The starting design was a 67-residue minibinder with three helices, modelled against a MarR family winged helix-turn-helix transcriptional regulator from Methylobacterium. Nothing was tested at the bench: all structures and effects on binding were computed.

Target sequence: MPEDDTPLVNPMEARLGYQLRRASAALMAGLAEALVPLDLRITEATVLMVLAENRNATQSALGRLLGIKRANMAPLVARLAARGLIDRAPVDRRSHGLHLTREGERLAAAAFRATAEYDGRFFGGDPDPEELRARLQVLWGAGAPEDGDE

Starting binder sequence: DDEIEELLSGSNGHSLEIFLTARAESQEALAAIENGDDDDDDDYDEDDVIDEVEFWGRIIDAYLAAQ

Predicted structure:
């Protein structure tokens, strides 16, 4: 048997970091596909879903929460506003908050269902998904801040 | 450019108000950095704020040109 017929071996597969990268890429591809019928990018859907739970969050607060620079947040906000999915309103003398329009609320709910459904299928083989969630949160340092700001 | 035109295809006058307000806030944030009023807020990278101000200006100009 020629040596060229031997299956390739990827030694990185023994490393948990490699497994995490591969699983994350697969998950993100599936989430993106689940959002195609809604014409939403993953980050846009995330913003809508965060606003569904956090009325009048500022653009700055959203950027901090999601780890997105201001210059990259602005096009996201502009697209959502142009689609009539969000509005701005003064929260105080310092800034404006973002909130969902009625169509924005409808789309946020649809995005939540689509992504939750895919997430459930993706992790549906795990015998203890709550334990997995907790272990993953430790790795990236998830806190449970009451209001989302530091 | 074509990305901004696609973005604006569904926009209206309410969208313009949102864009104008966002530019004003980003301009105020830039002024605070330049005046040294930025304390320990690590969210303020001056180049990032400049890029945001420029983005809002471009989208407002494109919106008005399309009217």
């Amino acid at each position: 048997m020629p040596e060229d017929d031997t299956p390739l071996v990827n030694p990185m597969e023994a490393r948990l970091g490699y497994q995490l990268r591969r699983a994350s890429a697969a998950l993100m591809a599936g989430l993106a596909e689940a959002l195609v019928p809604l014409d939403l990018r993953i980050t846009e859907a995330t913003v809508l879903m965060v606003l569904a739970e956090n009325r009048n969050a500022t653009q700055s607060a959203l950027g901090r929460l999601l780890g997105i620079k201001r210059a990259n947040m602005a096009p996201l906000v502009a697209r959502l506003a142009a689609r009539g999915l969000i509005d701005r309103a003064p929260v105080d003398r310092r800034s404006h908050g973002l909130h969902l329009t009625r169509e924005g609320e409808r789309l946020a709910a649809a995005a939540f269902r689509a992504t939750a459904e895919y997430d459930g299928r993706f992790f549906g083989g795990d015998p203890d998904p709550e334990e997995l969630r907790a272990r993953l949160q430790v790795l990236w340092g998830a806190g449970a801040p009451e209001d989302g700001d530091e | 450019d074509d990305e901004i035109e696609e973005l604006l295809s569904g926009s209206n006058g309410h969208s313009l108000e949102i864009f104008l307000t966002a530019r004003a806030e980003s301009q105020e944030a830039l002024a605070a950095i330049e005046n040294g009023d930025d304390d320990d807020d690590d969210d303020y990278d001056e180049d990032d704020v400049i890029d945001e101000v420029e983005f809002w200006g471009r989208i407002i100009d494109a919106y008005l040109a399309a009217q």

The binder lay across a helix of the target and the strands beside it. Its Leu7, Phe19, Phe55 and Trp56 gathered around target Ala78, on a helical face rich in alanine. From the binder's second helix, His14, Ile18, Thr21 and Glu25 reached toward target Asp87, Arg88 and His96 in the strands. From its third, Asp48, Val49 and Glu52 met the region around target Arg70. Each variant was compared with the baseline, the best design up to that point.

## Variant 1: Gly10 to Met and Glu52 to Tyr

With Gly10 to Met and Glu52 to Tyr, the predicted association with the target deteriorated sharply. Gly10, in the binder's first helix, had only grazed target Ala82, whereas Glu52 had formed a hydrogen bond with target Gln59 and a salt bridge with target Arg70. The variant could not be placed on the target with confidence, so there were no new contacts to interpret. Trading a carboxylate for a bulky neutral ring was a plausible cause, but the two mutations could not be separated here.

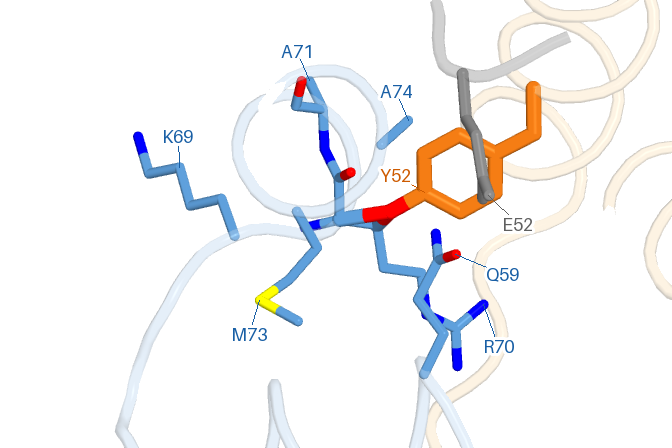
Glu52 to Tyr near target Gln59 and Arg70, with the old side chain in gray, the new one in orange and target residues in blue. Here and below, any dashes link polar atoms that lie close in one sampled model; the text goes by what most predictions agree on, which may be fewer bonds.

## Variant 2: Glu52 to Gln

For binding to the target, Glu52 to Gln was predicted to be severely detrimental. Again no reliable pose emerged. Glutamine has nearly the shape of glutamate and can still form hydrogen bonds, but it lacks the charge for a salt bridge with target Arg70. That such a conservative mutation did so much suggested that the negative charge helped to fix the binder in place.

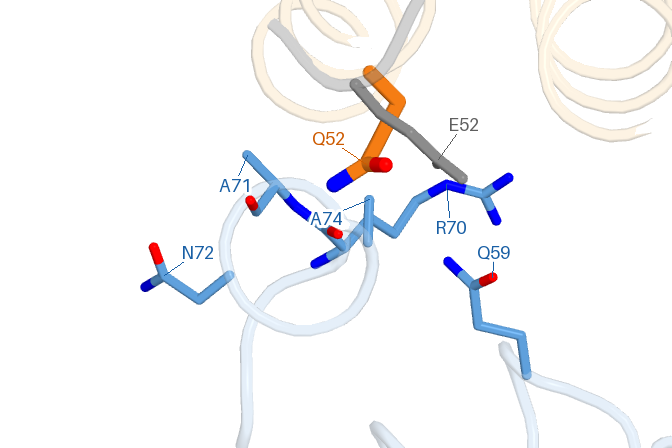
Glu52 to Gln, laid onto the earlier design's pose, near target Gln59 and Arg70.

## Variant 3: Glu25 to Gln

The modelled interface with Glu25 to Gln was worse than that of the baseline. Binder Glu25 had formed a salt bridge with target Arg88, packed against Ser95 and His96, and hydrogen-bonded to both the side chain and backbone of His96. Glutamine still hydrogen-bonded to Arg88 and His96, but the salt bridge, the backbone bond and the Ser95 contact were gone. A neutral amide appeared to be only a partial substitute for the acid.

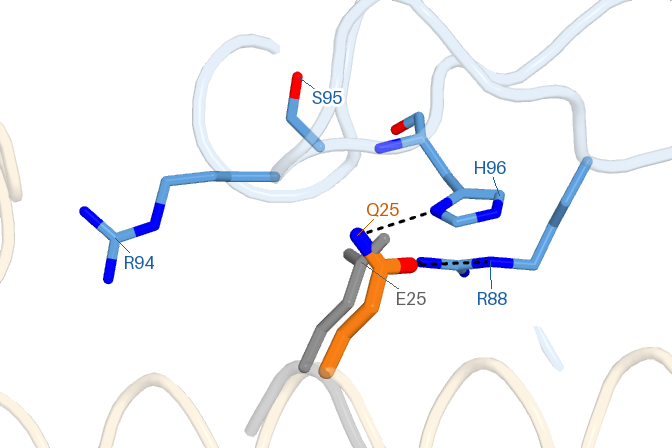
Glu25 to Gln beside target Arg88, Ser95 and His96.

## Variant 4: Phe19 to Ile and Asp51 to Leu

Predicted affinity after Phe19 to Ile and Asp51 to Leu was greatly reduced. Binder Phe19 had rested on target Ala78, while Asp51, in the third helix, had just brushed target Ala71. The variant had no dependable placement on the target. Isoleucine may have covered Ala78 less well than a phenyl ring, or removing an acid near a basic patch may have been costly; neither mutation was tested alone.

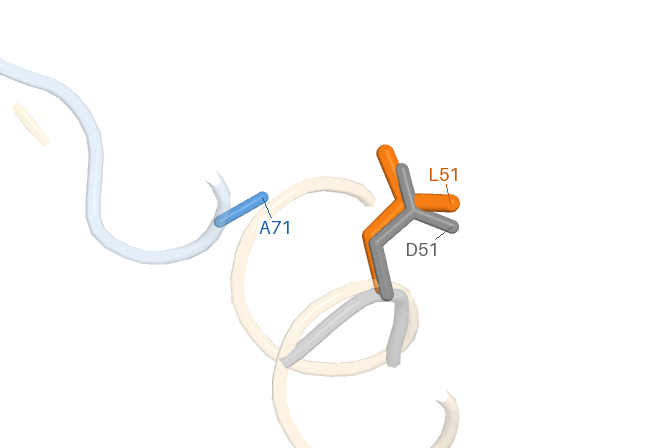
Asp51 to Leu next to target Ala71.

## Variant 5: Thr21 to Gly

Swapped into the baseline, Thr21 to Gly boosted computed binding. The threonine had packed against target His96. With its side chain gone, the binder's backbone at this position hydrogen-bonded to target Arg88. Elsewhere, binder Asp42 gained packing and a salt bridge with target Arg64, while Glu25 stopped packing on His96. Glycine usually destabilizes a helix, but here it may have given the arginine room to reach the main chain. This variant became the baseline.

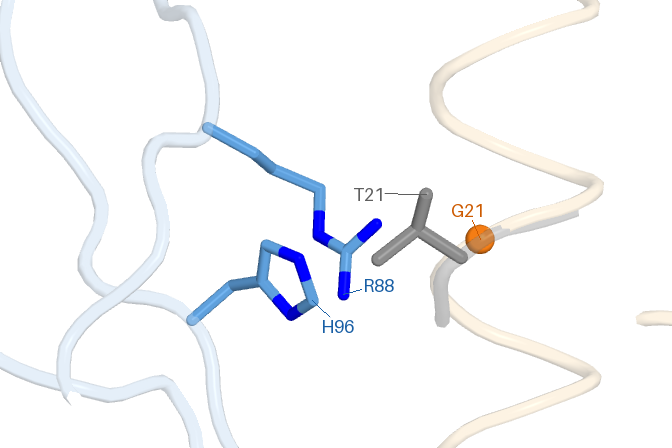
Thr21 to Gly beside target Arg88 and His96.

## Variant 6: Asp37 to Glu

When Asp37 to Glu was tried, modelled binding held steady. This position lay in the binder's long acidic loop, and neither residue made a lasting contact with the target. The mutation added one methylene and preserved the charge, so little effect was to be expected. The baseline kept Asp37.

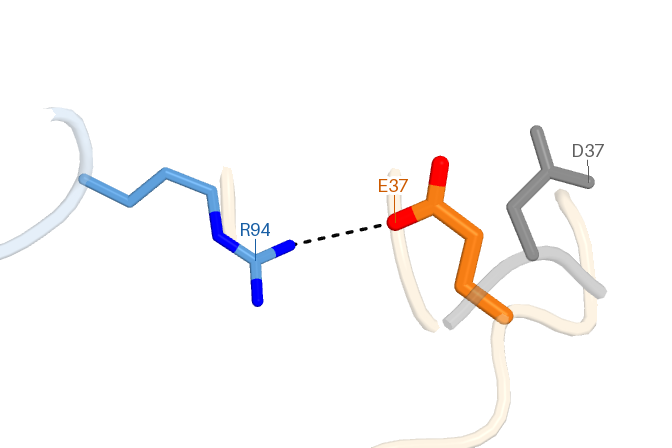
Asp37 to Glu, shown with target Arg94.

## Variant 7: Glu28 to Arg

With Glu28 to Arg, the predicted association seemed to hold. Glu28, in the binder's second helix, had scarcely reached target Arg94, and the arginine hydrogen-bonded to that residue's backbone. An exposed hydrogen bond competes with water and often adds little, which may explain why the new contact earned nothing. The mutation was not carried forward.

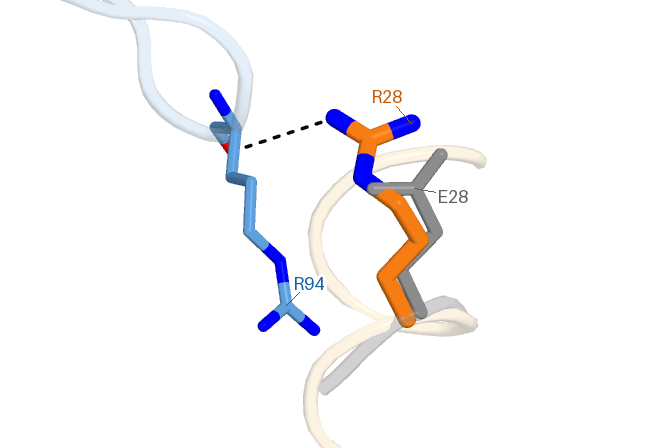
Glu28 to Arg near target Arg94.

## Variant 8: Ser9 to Arg and Asp38 to Tyr

For binding to the target, Ser9 to Arg together with Asp38 to Tyr was computed to be neutral. Binder Ser9 had been marginally in touch with target Ala82, and the arginine found no stable partner. Position 38, in the acidic loop, stayed clear of the target with either residue. Binder Asp42 lost its packing on target Arg64 without evident cost. Both mutated positions seemed peripheral, and the baseline stood.

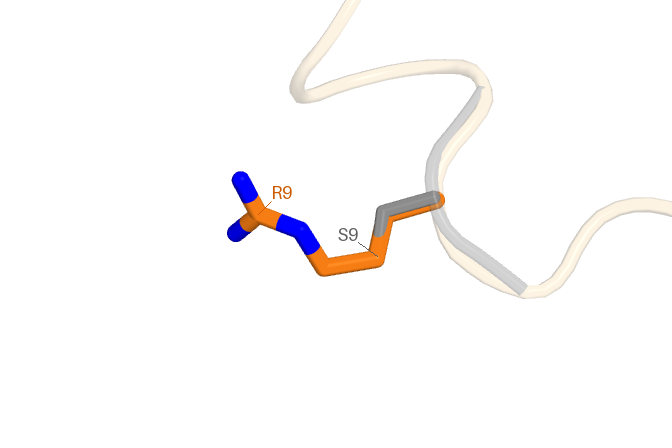
Ser9 to Arg, with no target residue close enough to be drawn.

## Variant 9: Leu7 to Ile and Asn12 to Ser

The modelled interface with Leu7 to Ile and Asn12 to Ser was better than that of the baseline. In the binder's first helix, isoleucine packed on target Ala78 and Arg79, as leucine had. Loop position 12 made no persistent contact before or after. What was new was a salt bridge from binder Glu6 to target Arg41. A small adjustment of the first helix could have brought this about, but the contacts did not show which mutation was responsible. Both were carried forward.

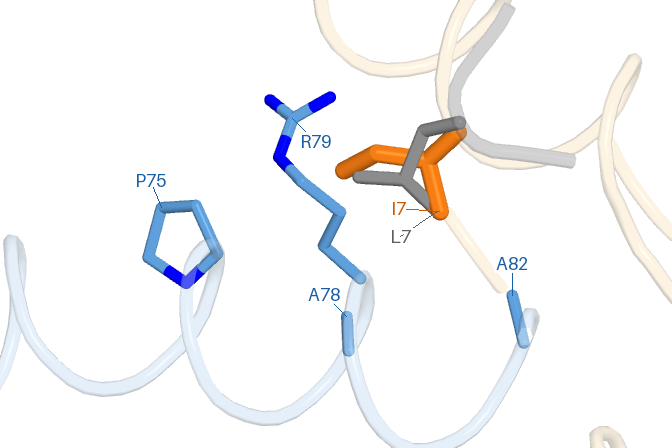
Leu7 to Ile beside target Ala78 and Arg79.

## Variant 10: Ala22 to Met

Predicted affinity after Ala22 to Met was improved. The alanine, in the binder's second helix, had made only glancing contact with target Arg88. Methionine packed against both Arg88 and Gln59 of the target, and binder Ile18 gained contact with target Asp87. The long, flexible side chain probably filled space that a methyl group had left empty, since even polar residues such as arginine and glutamine offer aliphatic stems to pack against. Met22 joined the baseline.

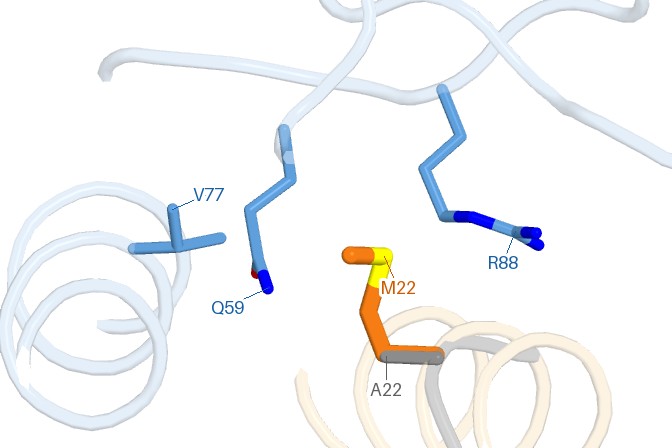
Ala22 to Met among target Gln59, Val77 and Arg88.

## Variant 11: Glu52 to Asp

Introduced into the baseline, Glu52 to Asp impaired computed binding. Aspartate retained the packing and salt bridge with target Arg70 but lost the hydrogen bond to target Gln59, presumably because it was a methylene shorter. New packing of binder Tyr44 on Arg70 did not compensate. Taken with the glutamine variant, this suggested that position 52 needed charge to engage the arginine and length to reach Gln59 as well. Glu52 stayed.

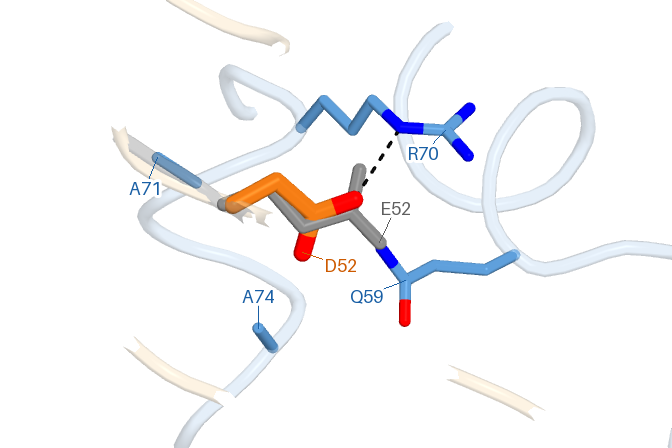
Glu52 to Asp near target Gln59 and Arg70.

## Variant 12: Gly10 to Asn and Ile18 to Phe

When Gly10 to Asn and Ile18 to Phe were tried together, modelled binding stayed about level. Binder Asn10 packed on target Arg83, where glycine had only skimmed Ala82. Phe18 kept the isoleucine's contacts with target Ala81, Asp87 and Arg88 and extended to Val77, Ile86 and Leu98. Meanwhile, binder Trp56 lost its contact with Val77, so the ring may partly have taken over packing that already existed. Neither mutation was kept.

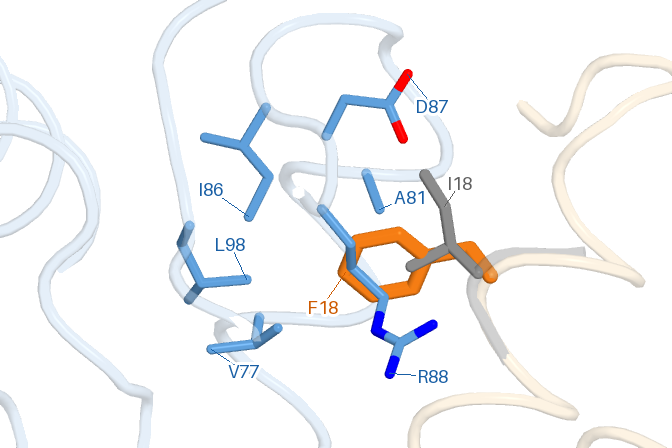
Ile18 to Phe among target Val77, Ala81, Ile86, Asp87, Arg88 and Leu98.

## Variant 13: Phe55 to Met

With Phe55 to Met, the predicted association deteriorated. The phenyl ring, on the binder's third helix, had covered target Ala74, Pro75 and Ala78; methionine no longer reached Ala78. Binder Ile59 moved onto Ala74 and Ala78, and binder Glu6 onto target Arg79, but the salt bridge between binder Asp42 and target Arg64 was lost. A broad, rigid ring seemed to suit this shallow surface better than a flexible chain, and Phe55 remained.

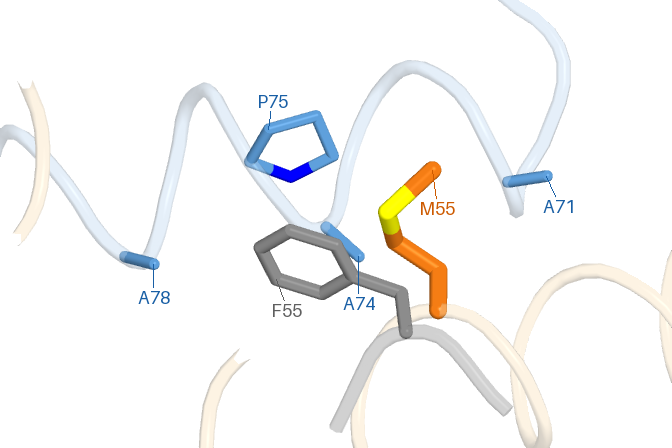
Phe55 to Met over target Ala74, Pro75 and Ala78.

## Variant 14: Ile18 to Ser

For binding to the target, Ile18 to Ser was predicted to be detrimental. Isoleucine had packed on target Ala81, Asp87 and Arg88, whereas serine was barely within reach of Ala81 and Arg88. Binder His14 and Trp56 also lost packing, on target Asp87 and Val77 respectively. The small polar side chain probably left a gap between the target's helix and strand and loosened its neighbors. The baseline kept Ile18.

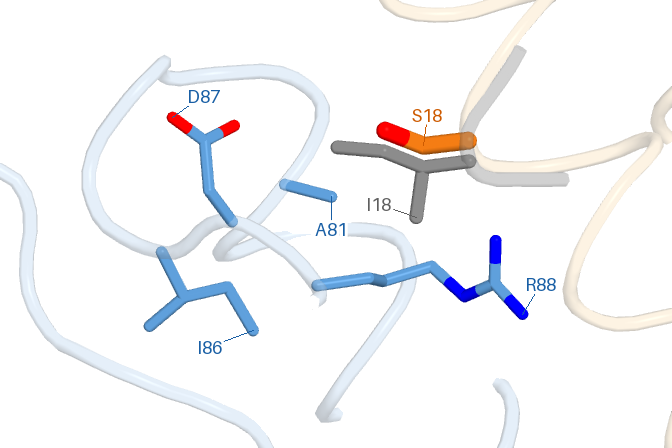
Ile18 to Ser near target Ala81, Asp87 and Arg88.

## Variant 15: Glu28 to Arg

The modelled interface with Glu28 to Arg, now in a baseline containing Ile7, Ser12 and Met22, was about as good as without it. As before, a faint contact with target Arg94 became a hydrogen bond to its backbone. Reversing the charge had made little difference in either background, suggesting that charge mattered little at this edge. The mutation was again left out.

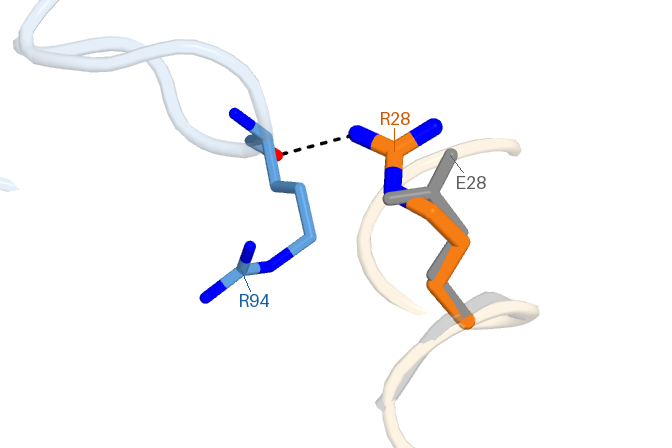
Glu28 to Arg alongside target Arg94.

## Variant 16: Ile18 to Phe

Predicted affinity after Ile18 to Phe alone was essentially unchanged. The ring again added target Val77, Ile86 and Leu98 to the isoleucine's contacts. Binder Ser12 gained a main-chain hydrogen bond with target Ala82, and binder Asp45 a salt bridge with target Lys69. Against that, binder His14 let go of target Asp87, and binder Asp42 lost its salt bridge with target Arg64. Gains and losses may have cancelled. Position 18 seemed to need hydrophobic bulk, with no benefit from exceeding isoleucine, which was retained.

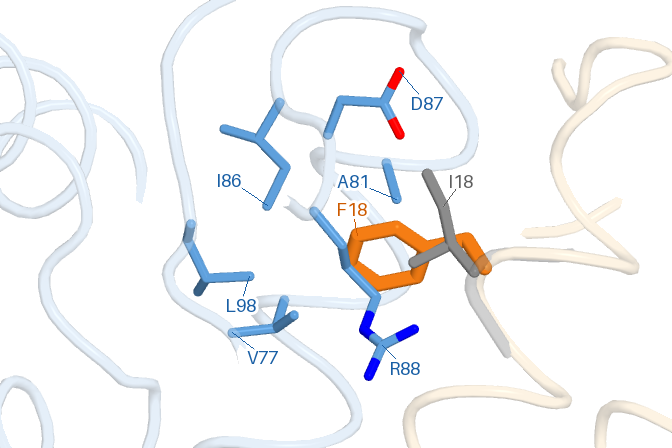
Ile18 to Phe beside target Val77, Ala81, Ile86, Arg88 and Leu98.

## The final design

The best design was variant 10, which carried Leu7 to Ile, Asn12 to Ser, Thr21 to Gly and Ala22 to Met. It was predicted to bind far better than the starting design, and its interface was modelled with confidence.

Final binder sequence: DDEIEEILSGSSGHSLEIFLGMRAESQEALAAIENGDDDDDDDYDEDDVIDEVEFWGRIIDAYLAAQ

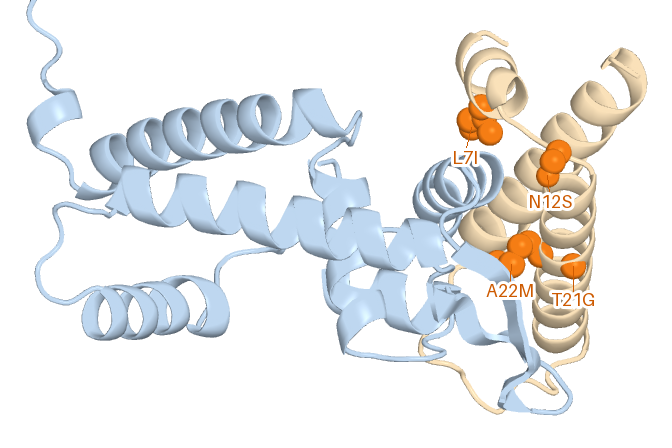
The whole final complex, with the target in pale blue, the binder in pale orange and side chains that differ from the start as orange spheres.

The predictions favored a hydrophobic center bordered by acids. Binder Ile7, Phe19, Phe55 and Trp56 covered the target helix around Ala78, with an aromatic ring preferred to methionine at 55. Position 18 called for a substantial hydrophobe, isoleucine or phenylalanine. Beside target Arg88, the preferred arrangement was glycine at 21, offering its backbone, and methionine at 22, supplying packing.

Around this center, the predictions favored glutamate at binder position 52, for target Arg70 and Gln59, and at 25, for target Arg88 and His96. Binder Glu3, Glu6 and Asp42 also paired with target arginines, and Asp48 hydrogen-bonded to the target backbone at Arg70 and Ala71, although none of these was mutated. The changes to avoid were neutralizing Glu25 or Glu52, shortening Glu52, removing the ring at 55 and placing a small polar residue at 18. The substitutions tried at peripheral positions 9, 28, 37 and 38 offered no predicted gain.